Mutating a nanobody against an SDR family oxidoreductase

The target, an SDR family oxidoreductase from an Actinomycetes bacterium: MTTVIRQRPCNSLDDISRQLREAFLALRQAIATESPVVIVVSAPDLLGQDSLEGAALATGLVGLMRAATFEGSSKGWHVNVLAVNPEEEPAAEMIEIASQHGSLKGQILNLSSGQFGKIVP

The starting nanobody: QVQLVESGGGLVQAGDSLRLSCAASGRTSLLAEMGWFRQAPGKERERVASINLFYKTTDYADSVKGRFTISRDNAKRTLYLQMNTLKPEDTAVYYCAALSVTNTDYWGQGTQVTVSS

Backbone model:
């Protein structure tokens, strides 16, 4: 069973701090137990198209993904970020690709529509 | 890597139908979106239709809405464009395109569609 660390709605600096702390602790535990994890963020927030709070949180979660993948690399462990539209639930196929595809390590996987040619940080 | 090969283009008369095919090969499991683009002589390449491979949502340019239908056969890894009620202004080279989950884009070499009056 893959653990999903999902960005939630964010209205304040306290919300950013709380969600990043929760993700940090979950990632540290998953590395220790070598448990499969995927992080889910809002695609508009990652592109800076909604709010300062959402953008800061989504980008912070990407930073945690990169650091956690580095920390877990000696164990062959990694994590990826799945960028989706905020109102859409990630399908099981998307979770499977993001958590278990062996060639995807520390990547942002953009599954939102209509993004031909756009650069995603 | 992914390779895309278009087929089904040709010369037809206004009002006719054509079906374009795009065979995809390689690491197609990482594709997030596929679509059809076209470019008429002296014009910029424009998006005609696209389909998200996970949500199955489609999008069409206004100029083709109601006349063209995009679809995909997952088993054959083939993308289709059904073009009905063709008009001379639909004359263009049609390109199949794909976008991976890591934002790498792939393009076919194109197939010519010519619609005479």
């Amino acid at each position: 069973m893959t653990t999903v660390i999902r960005q939630r709605p964010c209205n304040s600096l306290d919300d950013i701090s709380r969600q990043l702390r929760e993700a940090f602790l979950a990632l540290r535990q998953a590395i220790a137990t070598e448990s499969p994890v995927v992080i889910v963020v809002s695609a508009p927030d990652l592109l800076g198209q909604d709010s300062l709070e959402g953008a800061a949180l989504a980008t912070g979660l990407v930073g945690l993904m990169r650091a956690a993948t580095f920390e877990g690399s000696s164990k062959g462990w990694h994590v990826n970020v799945l960028a989706v539209n905020p109102e859409e639930e990630p399908a099981a196929e998307m979770i499977e690709i993001a958590s278990q595809h062996g060639s995807l390590k520390g990547q942002i996987l953009n599954l939102s529509s209509g993004q031909f040619g756009k650069i995603v940080p | 890597q992914v390779q895309l090969v278009e087929s089904g283009g040709g010369l037809v008369q206004a009002g006719d139908s054509l079906r374009l095919s795009c065979a995809a090969s390689g690491r197609t499991s990482l594709l997030a979106e596929m679509g059809w683009f076209r470019q008429a002589p002296g014009k910029e390449r424009e998006r005609v239709a696209s389909i998200n491979l996970f949500y199955k949502t489609t999008d069409y340019a206004d100029s083709v809405k109601g006349r063209f239908t995009i679809s995909r056969d997952n088993a054959k890894r083939t993308l289709y464009l059904q073009m009905n009620t063709l008009k001379p202004e639909d004359t263009a080279v049609y390109y199949c395109a794909a976008l991976s989950v890591t934002n790498t884009d792939y393009w076919g070499q194109g197939t010519q569609v010519t619609v005479s009056s």

The target site includes helical residues such as Met94, Ile97 and Phe116, a strand running through Leu109 and Asn110, and loop residues such as Leu111, Ile119 and Pro121. Both chains are numbered sequentially, without an antibody numbering scheme, and every mutation is in the nanobody.

All structures and binding effects here are computed, and none is measured in a laboratory. The starting nanobody, which has no reliably modelled position on the target, serves as the current lead until a candidate beats it.

Candidate 1. Arg27Gly/Leu30Glu changes two CDR1 residues with no established contacts. Is this variant a poorer binder than the current lead? Prediction: yes, poorer. Its placement is also uncertain, so contacts cannot explain the decline.

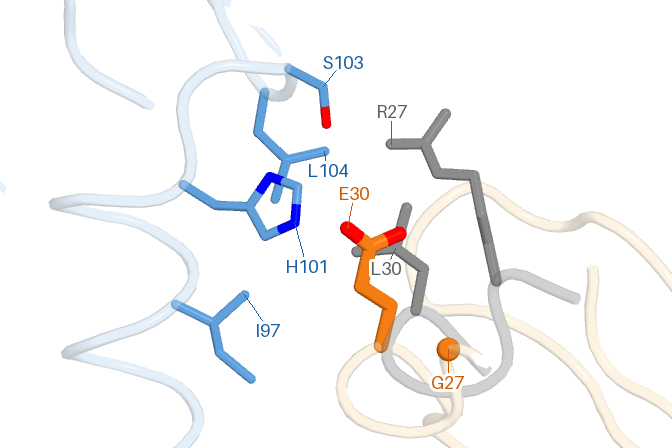
Arg27Gly/Leu30Glu near target Ile97, His101, Ser103 and Leu104, with old side chains gray, new ones orange and target residues blue. Throughout, dashed lines are the polar contacts of just the one model drawn; the description keeps to bonds found in a majority of the models.

Candidate 2. Ala98Arg/Asn103Gly alters CDR3, where neither residue has a known partner. Does the nanobody bind better with it? Prediction: no, worse. Again no dependable complex emerges to suggest why, and the starting sequence stays.

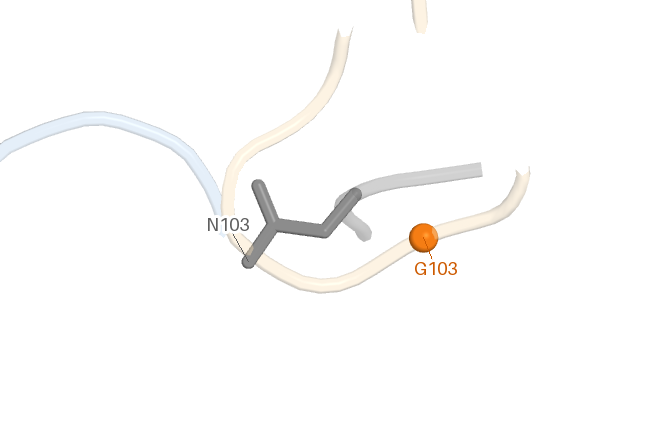
Asn103Gly, with the old binder laid onto the new pose and no target residue close enough to draw.

Candidate 3. Ser29Tyr replaces a small CDR1 residue, also without defined contacts. Is the variant a tighter or a looser binder than the current lead? Prediction: tighter, and it becomes the current lead. The nanobody now settles on the target, with Tyr29 grazing target Ile97 and Ser103. The ring may offer surface that serine cannot, though such light contact hardly explains the gain.

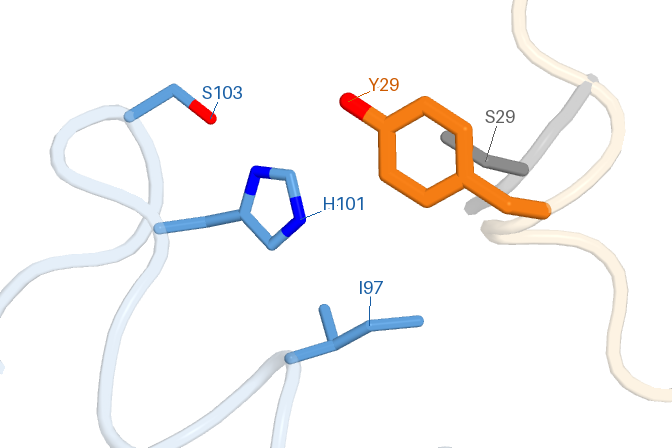
Ser29Tyr beside target Ile97, His101 and Ser103.

Candidate 4. In Asn52His/Asp105Ile, the CDR2 asparagine hydrogen-bonds to the backbone of target Leu111 and Ser112 and rests on Ser113, while the CDR3 aspartate has no lasting contact. Is this a poorer binder than the current lead? Prediction: no, a better one, and both mutations are kept. His52 retains the Leu111 bond and Ser113 contact, and Ile105 meets target Ile119. Nanobody Arg27 and Tyr29 gain hydrogen bonds to target Ser103, while Tyr55 and Thr57 each lose a contact. A hydrocarbon plausibly suits Ile119 better than a charge does, but neither mutation is tested alone.

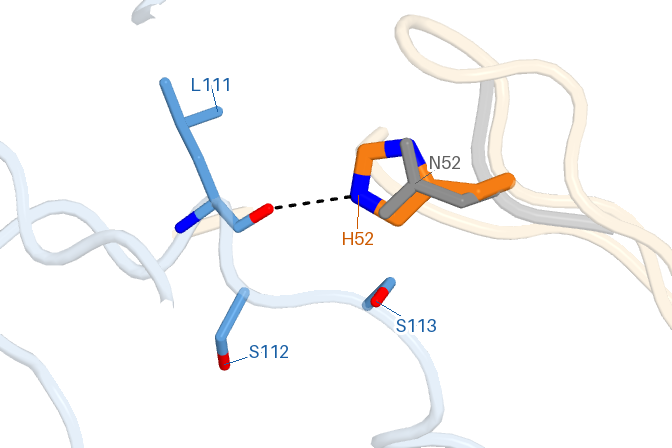
Asn52His beside target Leu111, Ser112 and Ser113.

Candidate 5. Glu33Gly/Val101Ala shrinks two residues. Glu33 in CDR1 lies against target Gln115 and Phe116 and hydrogen-bonds to their backbone. Val101 in CDR3 contacts target Met94, Leu109 and Asn110, pairing backbone to backbone with the last. Does binding improve? Prediction: no, it is far worse. The model no longer places the nanobody reliably, perhaps because two contact points are stripped at once.

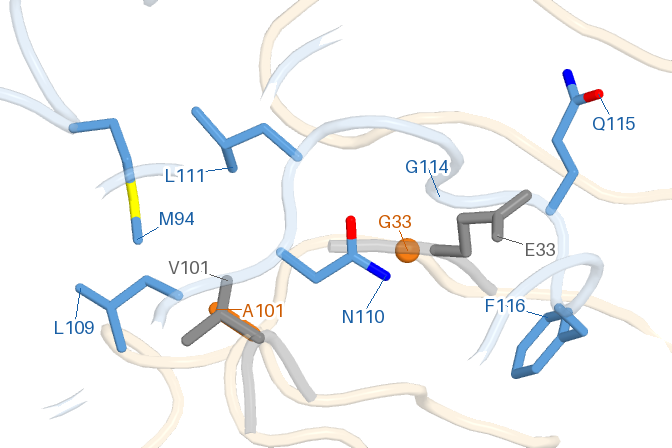
Glu33Gly/Val101Ala with target Met94, Leu109, Asn110, Gln115 and Phe116.

Candidate 6. Glu33Ile/His52Asn replaces that same glutamate and reverts the histidine bonded to target Leu111. Is binding tighter or looser than with the current lead? Prediction: much looser, with no settled binding position. Isoleucine's side chain cannot hydrogen-bond to the target backbone, which may matter, but the reversion could also contribute.

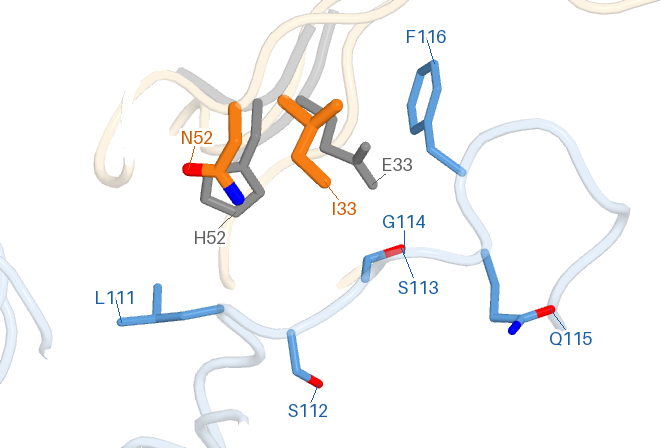
Glu33Ile/His52Asn along target Leu111 to Phe116.

Candidate 7. Glu33Leu/His52Asn puts leucine in place of the glutamate at target Gln115 and Phe116, with the same reversion beside Leu111. Is this a poorer binder than the current lead? Prediction: yes, far poorer. The placement is again lost. Moving the side chain's branch point rescues nothing, suggesting that the trouble is a nonpolar residue 33, the shared Asn52, or both.

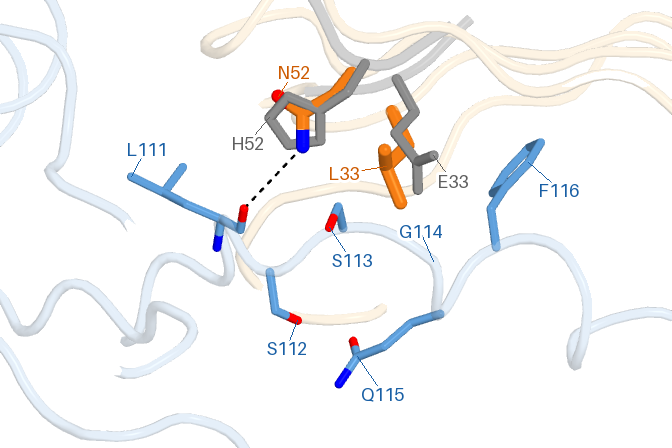
Glu33Leu/His52Asn along target Leu111 to Phe116.

Candidate 8. Glu33Ser/Val101Met changes the glutamate at target Gln115 and Phe116 and the valine at Met94, Leu109 and Asn110. Does the nanobody bind better? Prediction: yes, better, and this becomes the current lead. Ser33 simply rests on Phe116, so the glutamate's hydrogen bonds are dispensable in this combination. Met101 keeps the backbone pairing and lies against Leu109 and Leu111, where its flexible nonpolar chain probably fits well. Nanobody Phe54 and Tyr55 gain target Ile97 and Met94 respectively, while three CDR1 residues each lose a contact. The credit belongs to the pair.

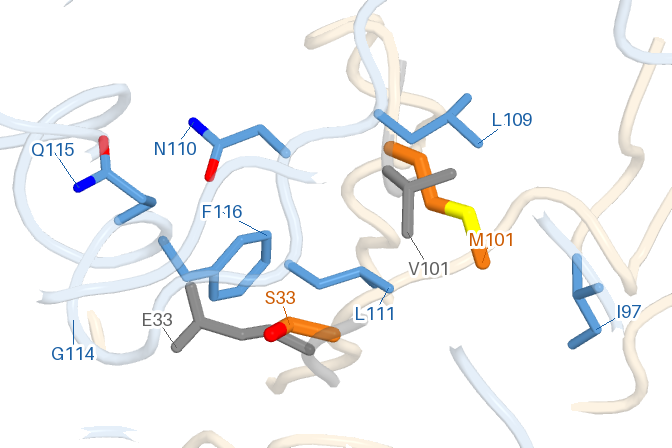
Glu33Ser/Val101Met with target Leu109, Asn110, Leu111, Gln115 and Phe116.

Candidate 9. Phe54Leu replaces a CDR2 ring that sits against target Glu93, Met94, Ile97 and Leu111. Is the variant tighter or looser than the current lead? Prediction: much looser. This single mutation leaves the complex undefined. Leucine is also hydrophobic, so the patch probably needs the breadth of an aromatic ring.

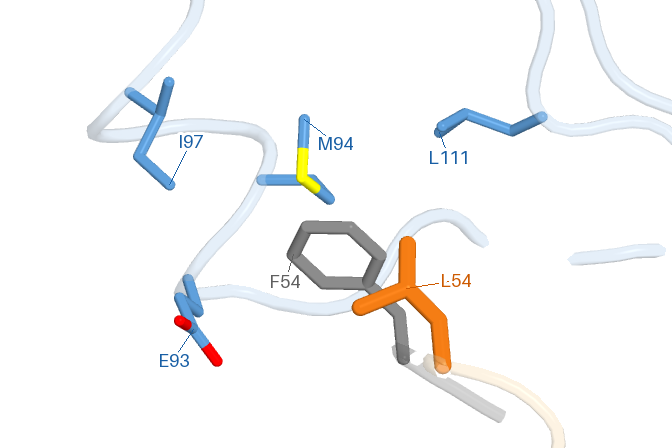
Phe54Leu with target Glu93, Met94, Ile97 and Leu111.

Candidate 10. Phe54Tyr/Leu99Ser adds a hydroxyl to that ring and shortens a CDR3 leucine touching target Gln115, Phe116 and Ile119. Is this a poorer binder than the current lead? Prediction: yes, poorer. Tyr54 keeps the ring's partners except Ile97, and Ser99 reaches only Phe116. Lost nonpolar packing at 99 is a plausible cause, though this pair cannot establish it.

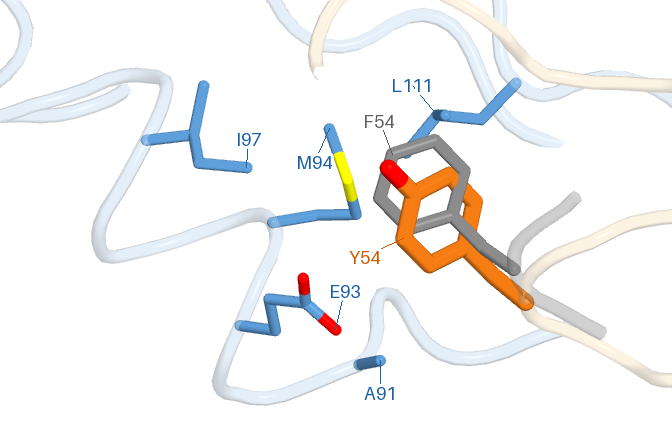
Phe54Tyr with target Glu93, Met94, Ile97 and Leu111.

Candidate 11. Tyr29Thr removes the CDR1 ring now lying on target His101, Ser103 and Leu104. Does the nanobody bind better? Prediction: no, worse. Thr29 only brushes target Ile97, and new contacts from nanobody Arg27, Leu30 and Met101 do not compensate. Like the original serine, threonine seems too short to cover this surface.

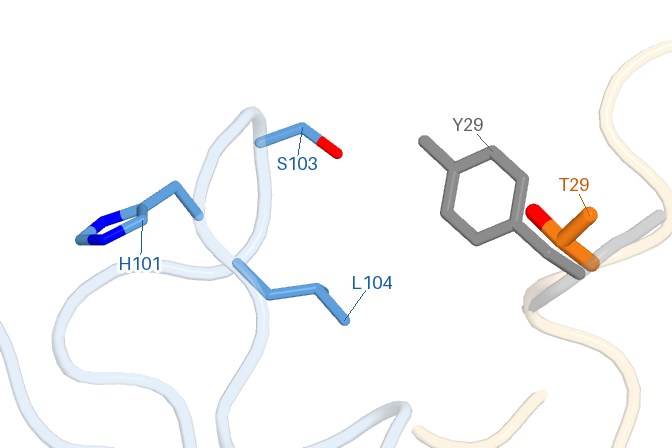
Tyr29Thr beside target His101, Ser103 and Leu104.

Candidate 12. Ser33His/Tyr55Leu enlarges the serine on target Phe116 and replaces a CDR2 tyrosine lying on Glu88 and Met94. Is binding tighter or looser than with the current lead? Prediction: looser. His33 keeps Phe116 and adds a hydrogen bond to the target's Ser112 backbone, but Leu55 only skims Glu88, Glu89 and Ser113. The lost ring may cost more than the new bond returns.

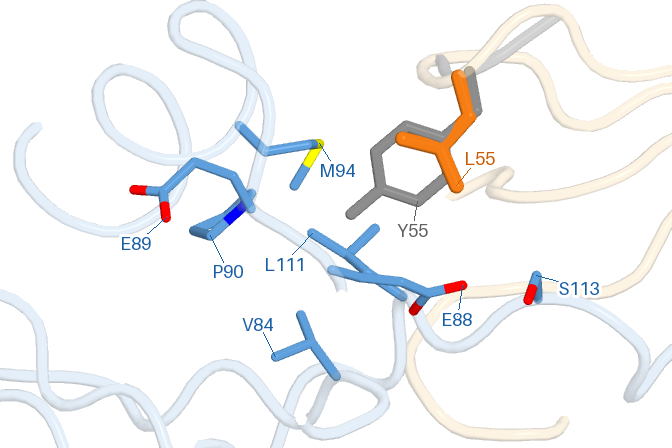
Tyr55Leu near target Glu88, Glu89, Met94 and Ser113.

Candidate 13. Phe54Tyr/Ala97Asn changes the ring on the target's Met94 patch and a CDR3 alanine touching target Phe116. Is this a poorer binder than the current lead? Prediction: yes, far poorer. Tyr54 holds all the ring's contacts, whereas Asn97 has no stable partner and nanobody Leu99 loses Gln115. A larger, polar residue probably fits badly beside Phe116.

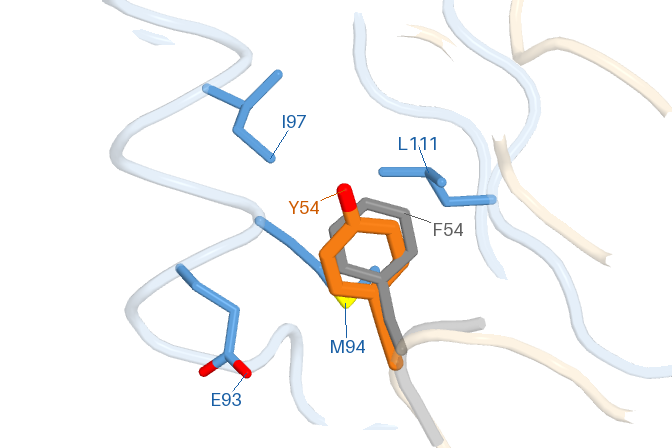
Phe54Tyr with target Glu93, Met94, Ile97 and Leu111.

Candidate 14. His52Asn/Met101Val reverts the histidine at target Leu111 and Ser113 and the methionine at Leu109, Asn110 and Leu111. Does the nanobody bind better? Prediction: no, far worse. The hydrogen bonds at both positions survive, but Val101 trades Leu111 for Met94. Nanobody Phe54 loses Glu93 and Ile97, Tyr55 shifts from Met94 to Leu111, and Leu30 gains Leu104. The larger pair may serve to seat the CDR2 rings.

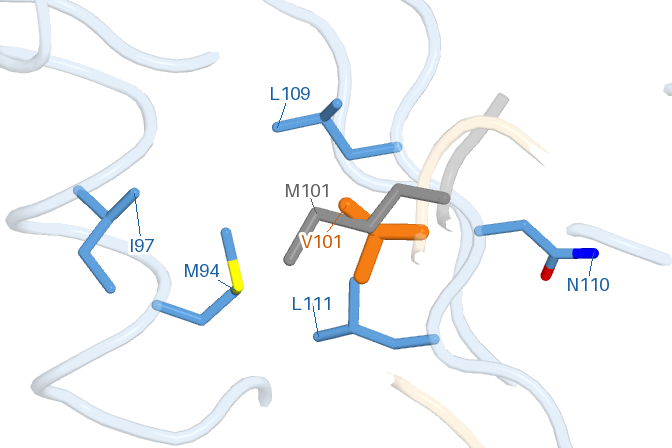
Met101Val with target Met94, Leu109, Asn110 and Leu111.

Candidate 15. Leu30Asp/Gly35Arg puts charges at two CDR1 positions that lightly touch target Leu104 and Phe116 respectively. Is the variant tighter or looser than the current lead? Prediction: much looser, with no trustworthy placement. Both charges would face nonpolar residues, and arginine may not fit a space occupied by glycine.

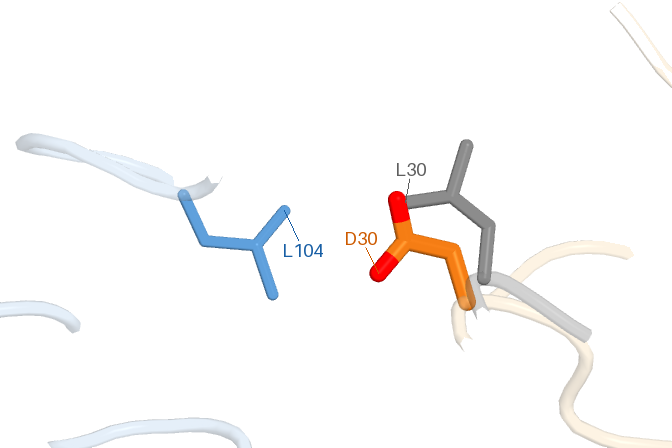
Leu30Asp near target Leu104, with the variant laid onto the earlier design's pose.

Candidate 16. Phe54Tyr/Asn103Ser combines the change of ring on the Met94 patch with shortening a CDR3 asparagine that grazes target Asn110. Is this a poorer binder than the current lead? Prediction: no, a better one, and it takes over. Tyr54 contacts Glu93, Met94 and Leu111, while nanobody Ser103 has no lasting partner. Nanobody Tyr29 gains Ile97, and framework Phe37 gains Ile119 and Pro121, so the benefit may be indirect. Tyr54 is evidently tolerated, which points to Leu99Ser and Ala97Asn as the likely earlier liabilities.

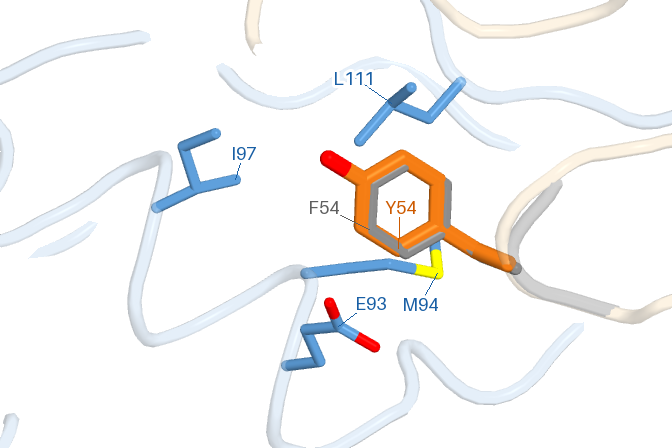
Phe54Tyr with target Glu93, Met94, Ile97 and Leu111.

Candidate 17. Gly35Met/Ser50Arg enlarges two residues facing target Phe116: the CDR1 glycine just reaches it, and the CDR2 serine rests against it. Does the nanobody bind better? Prediction: no, far worse. No reliable complex forms in the model. The long side chains probably fill the space that the target's ring needs.

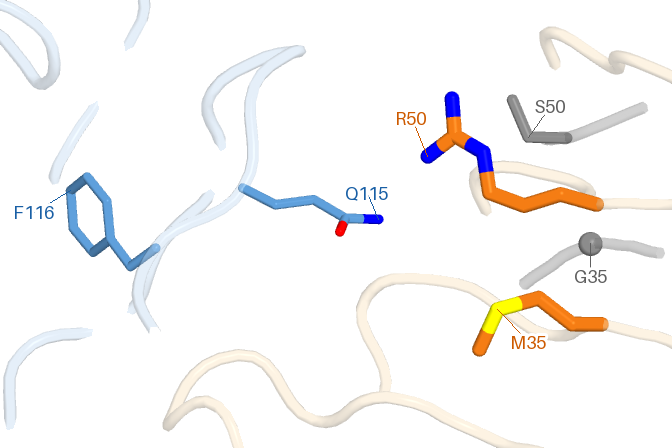
Gly35Met/Ser50Arg beside target Gln115 and Phe116.

Candidate 18. Ser33Pro changes only the serine touching target Phe116. Is the variant tighter or looser than the current lead? Prediction: much looser, and its position becomes uncertain. Proline is nonpolar, lacks a backbone NH and restricts the chain, any of which could disturb this contact.

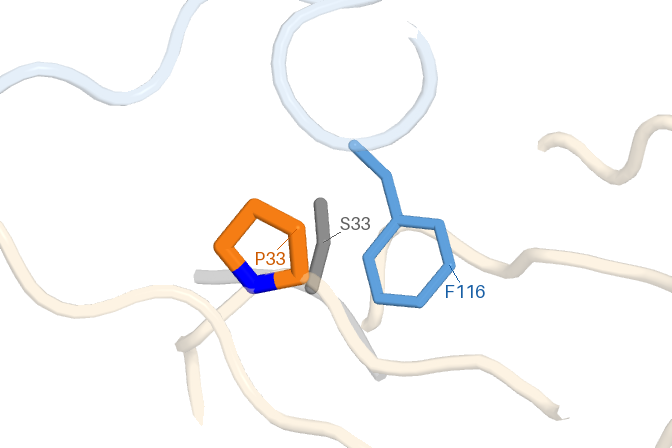
Ser33Pro near target Phe116, with the variant laid onto the earlier design's pose.

Candidate 19. Ser33Val/His52Leu replaces the serine on target Phe116 and the histidine bonded to the Leu111 backbone. Is this a poorer binder than the current lead? Prediction: yes, far poorer, again without a dependable placement. Neither new side chain can hydrogen-bond, which probably suits this stretch of accessible target backbone badly.

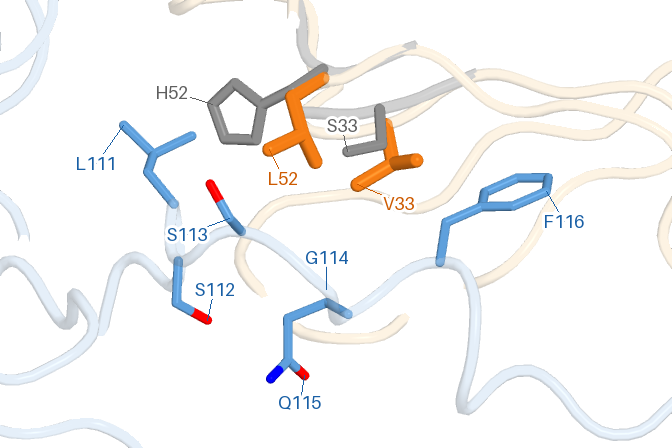
Ser33Val/His52Leu along target Leu111 to Phe116, with the variant laid onto the earlier design's pose.

The best design is candidate 16, carrying Ser29Tyr/Glu33Ser/Asn52His/Phe54Tyr/Val101Met/Asn103Ser/Asp105Ile. It has a confidently modelled interface and is predicted to bind far better than the start.

Its sequence: QVQLVESGGGLVQAGDSLRLSCAASGRTYLLASMGWFRQAPGKERERVASIHLYYKTTDYADSVKGRFTISRDNAKRTLYLQMNTLKPEDTAVYYCAALSMTSTIYWGQGTQVTVSS

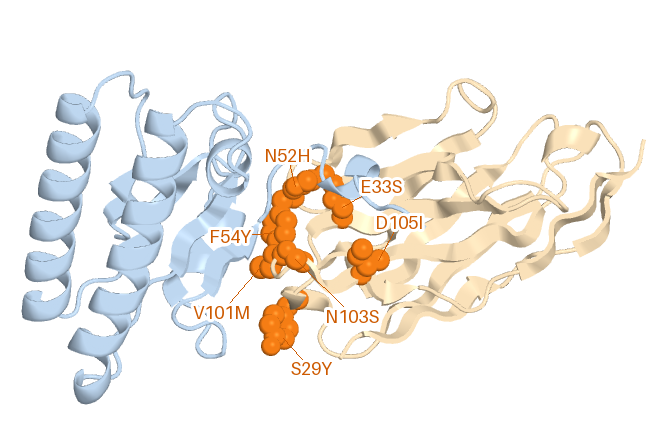
The final complex, with the target pale blue, the binder pale orange and side chains that differ from the start as orange spheres.

What does this target want? The predictions favor room for its Phe116, provided by small nanobody residues at 33, 35, 50 and 97, with Leu99 and framework Phe37 and Arg47 alongside. Residue 33 holds a pose only when polar, although proline alone is tested in isolation there.

They also favor aromatic rings at 29, 54 and 55, covering the surface around target Met94 and Ile97. His52 bonds to the target's Leu111 backbone, and Met101 lies on Leu109 and Leu111 while its own backbone pairs with Asn110. Nonpolar Ile105, Phe37 and Trp107 cover target Ile119, with the last two and Arg45 meeting Pro121.

The predictions argue against trading those rings for smaller side chains, crowding Phe116 with long or charged residues, placing proline or other nonpolar residues at 33, and reverting His52 and Met101 together.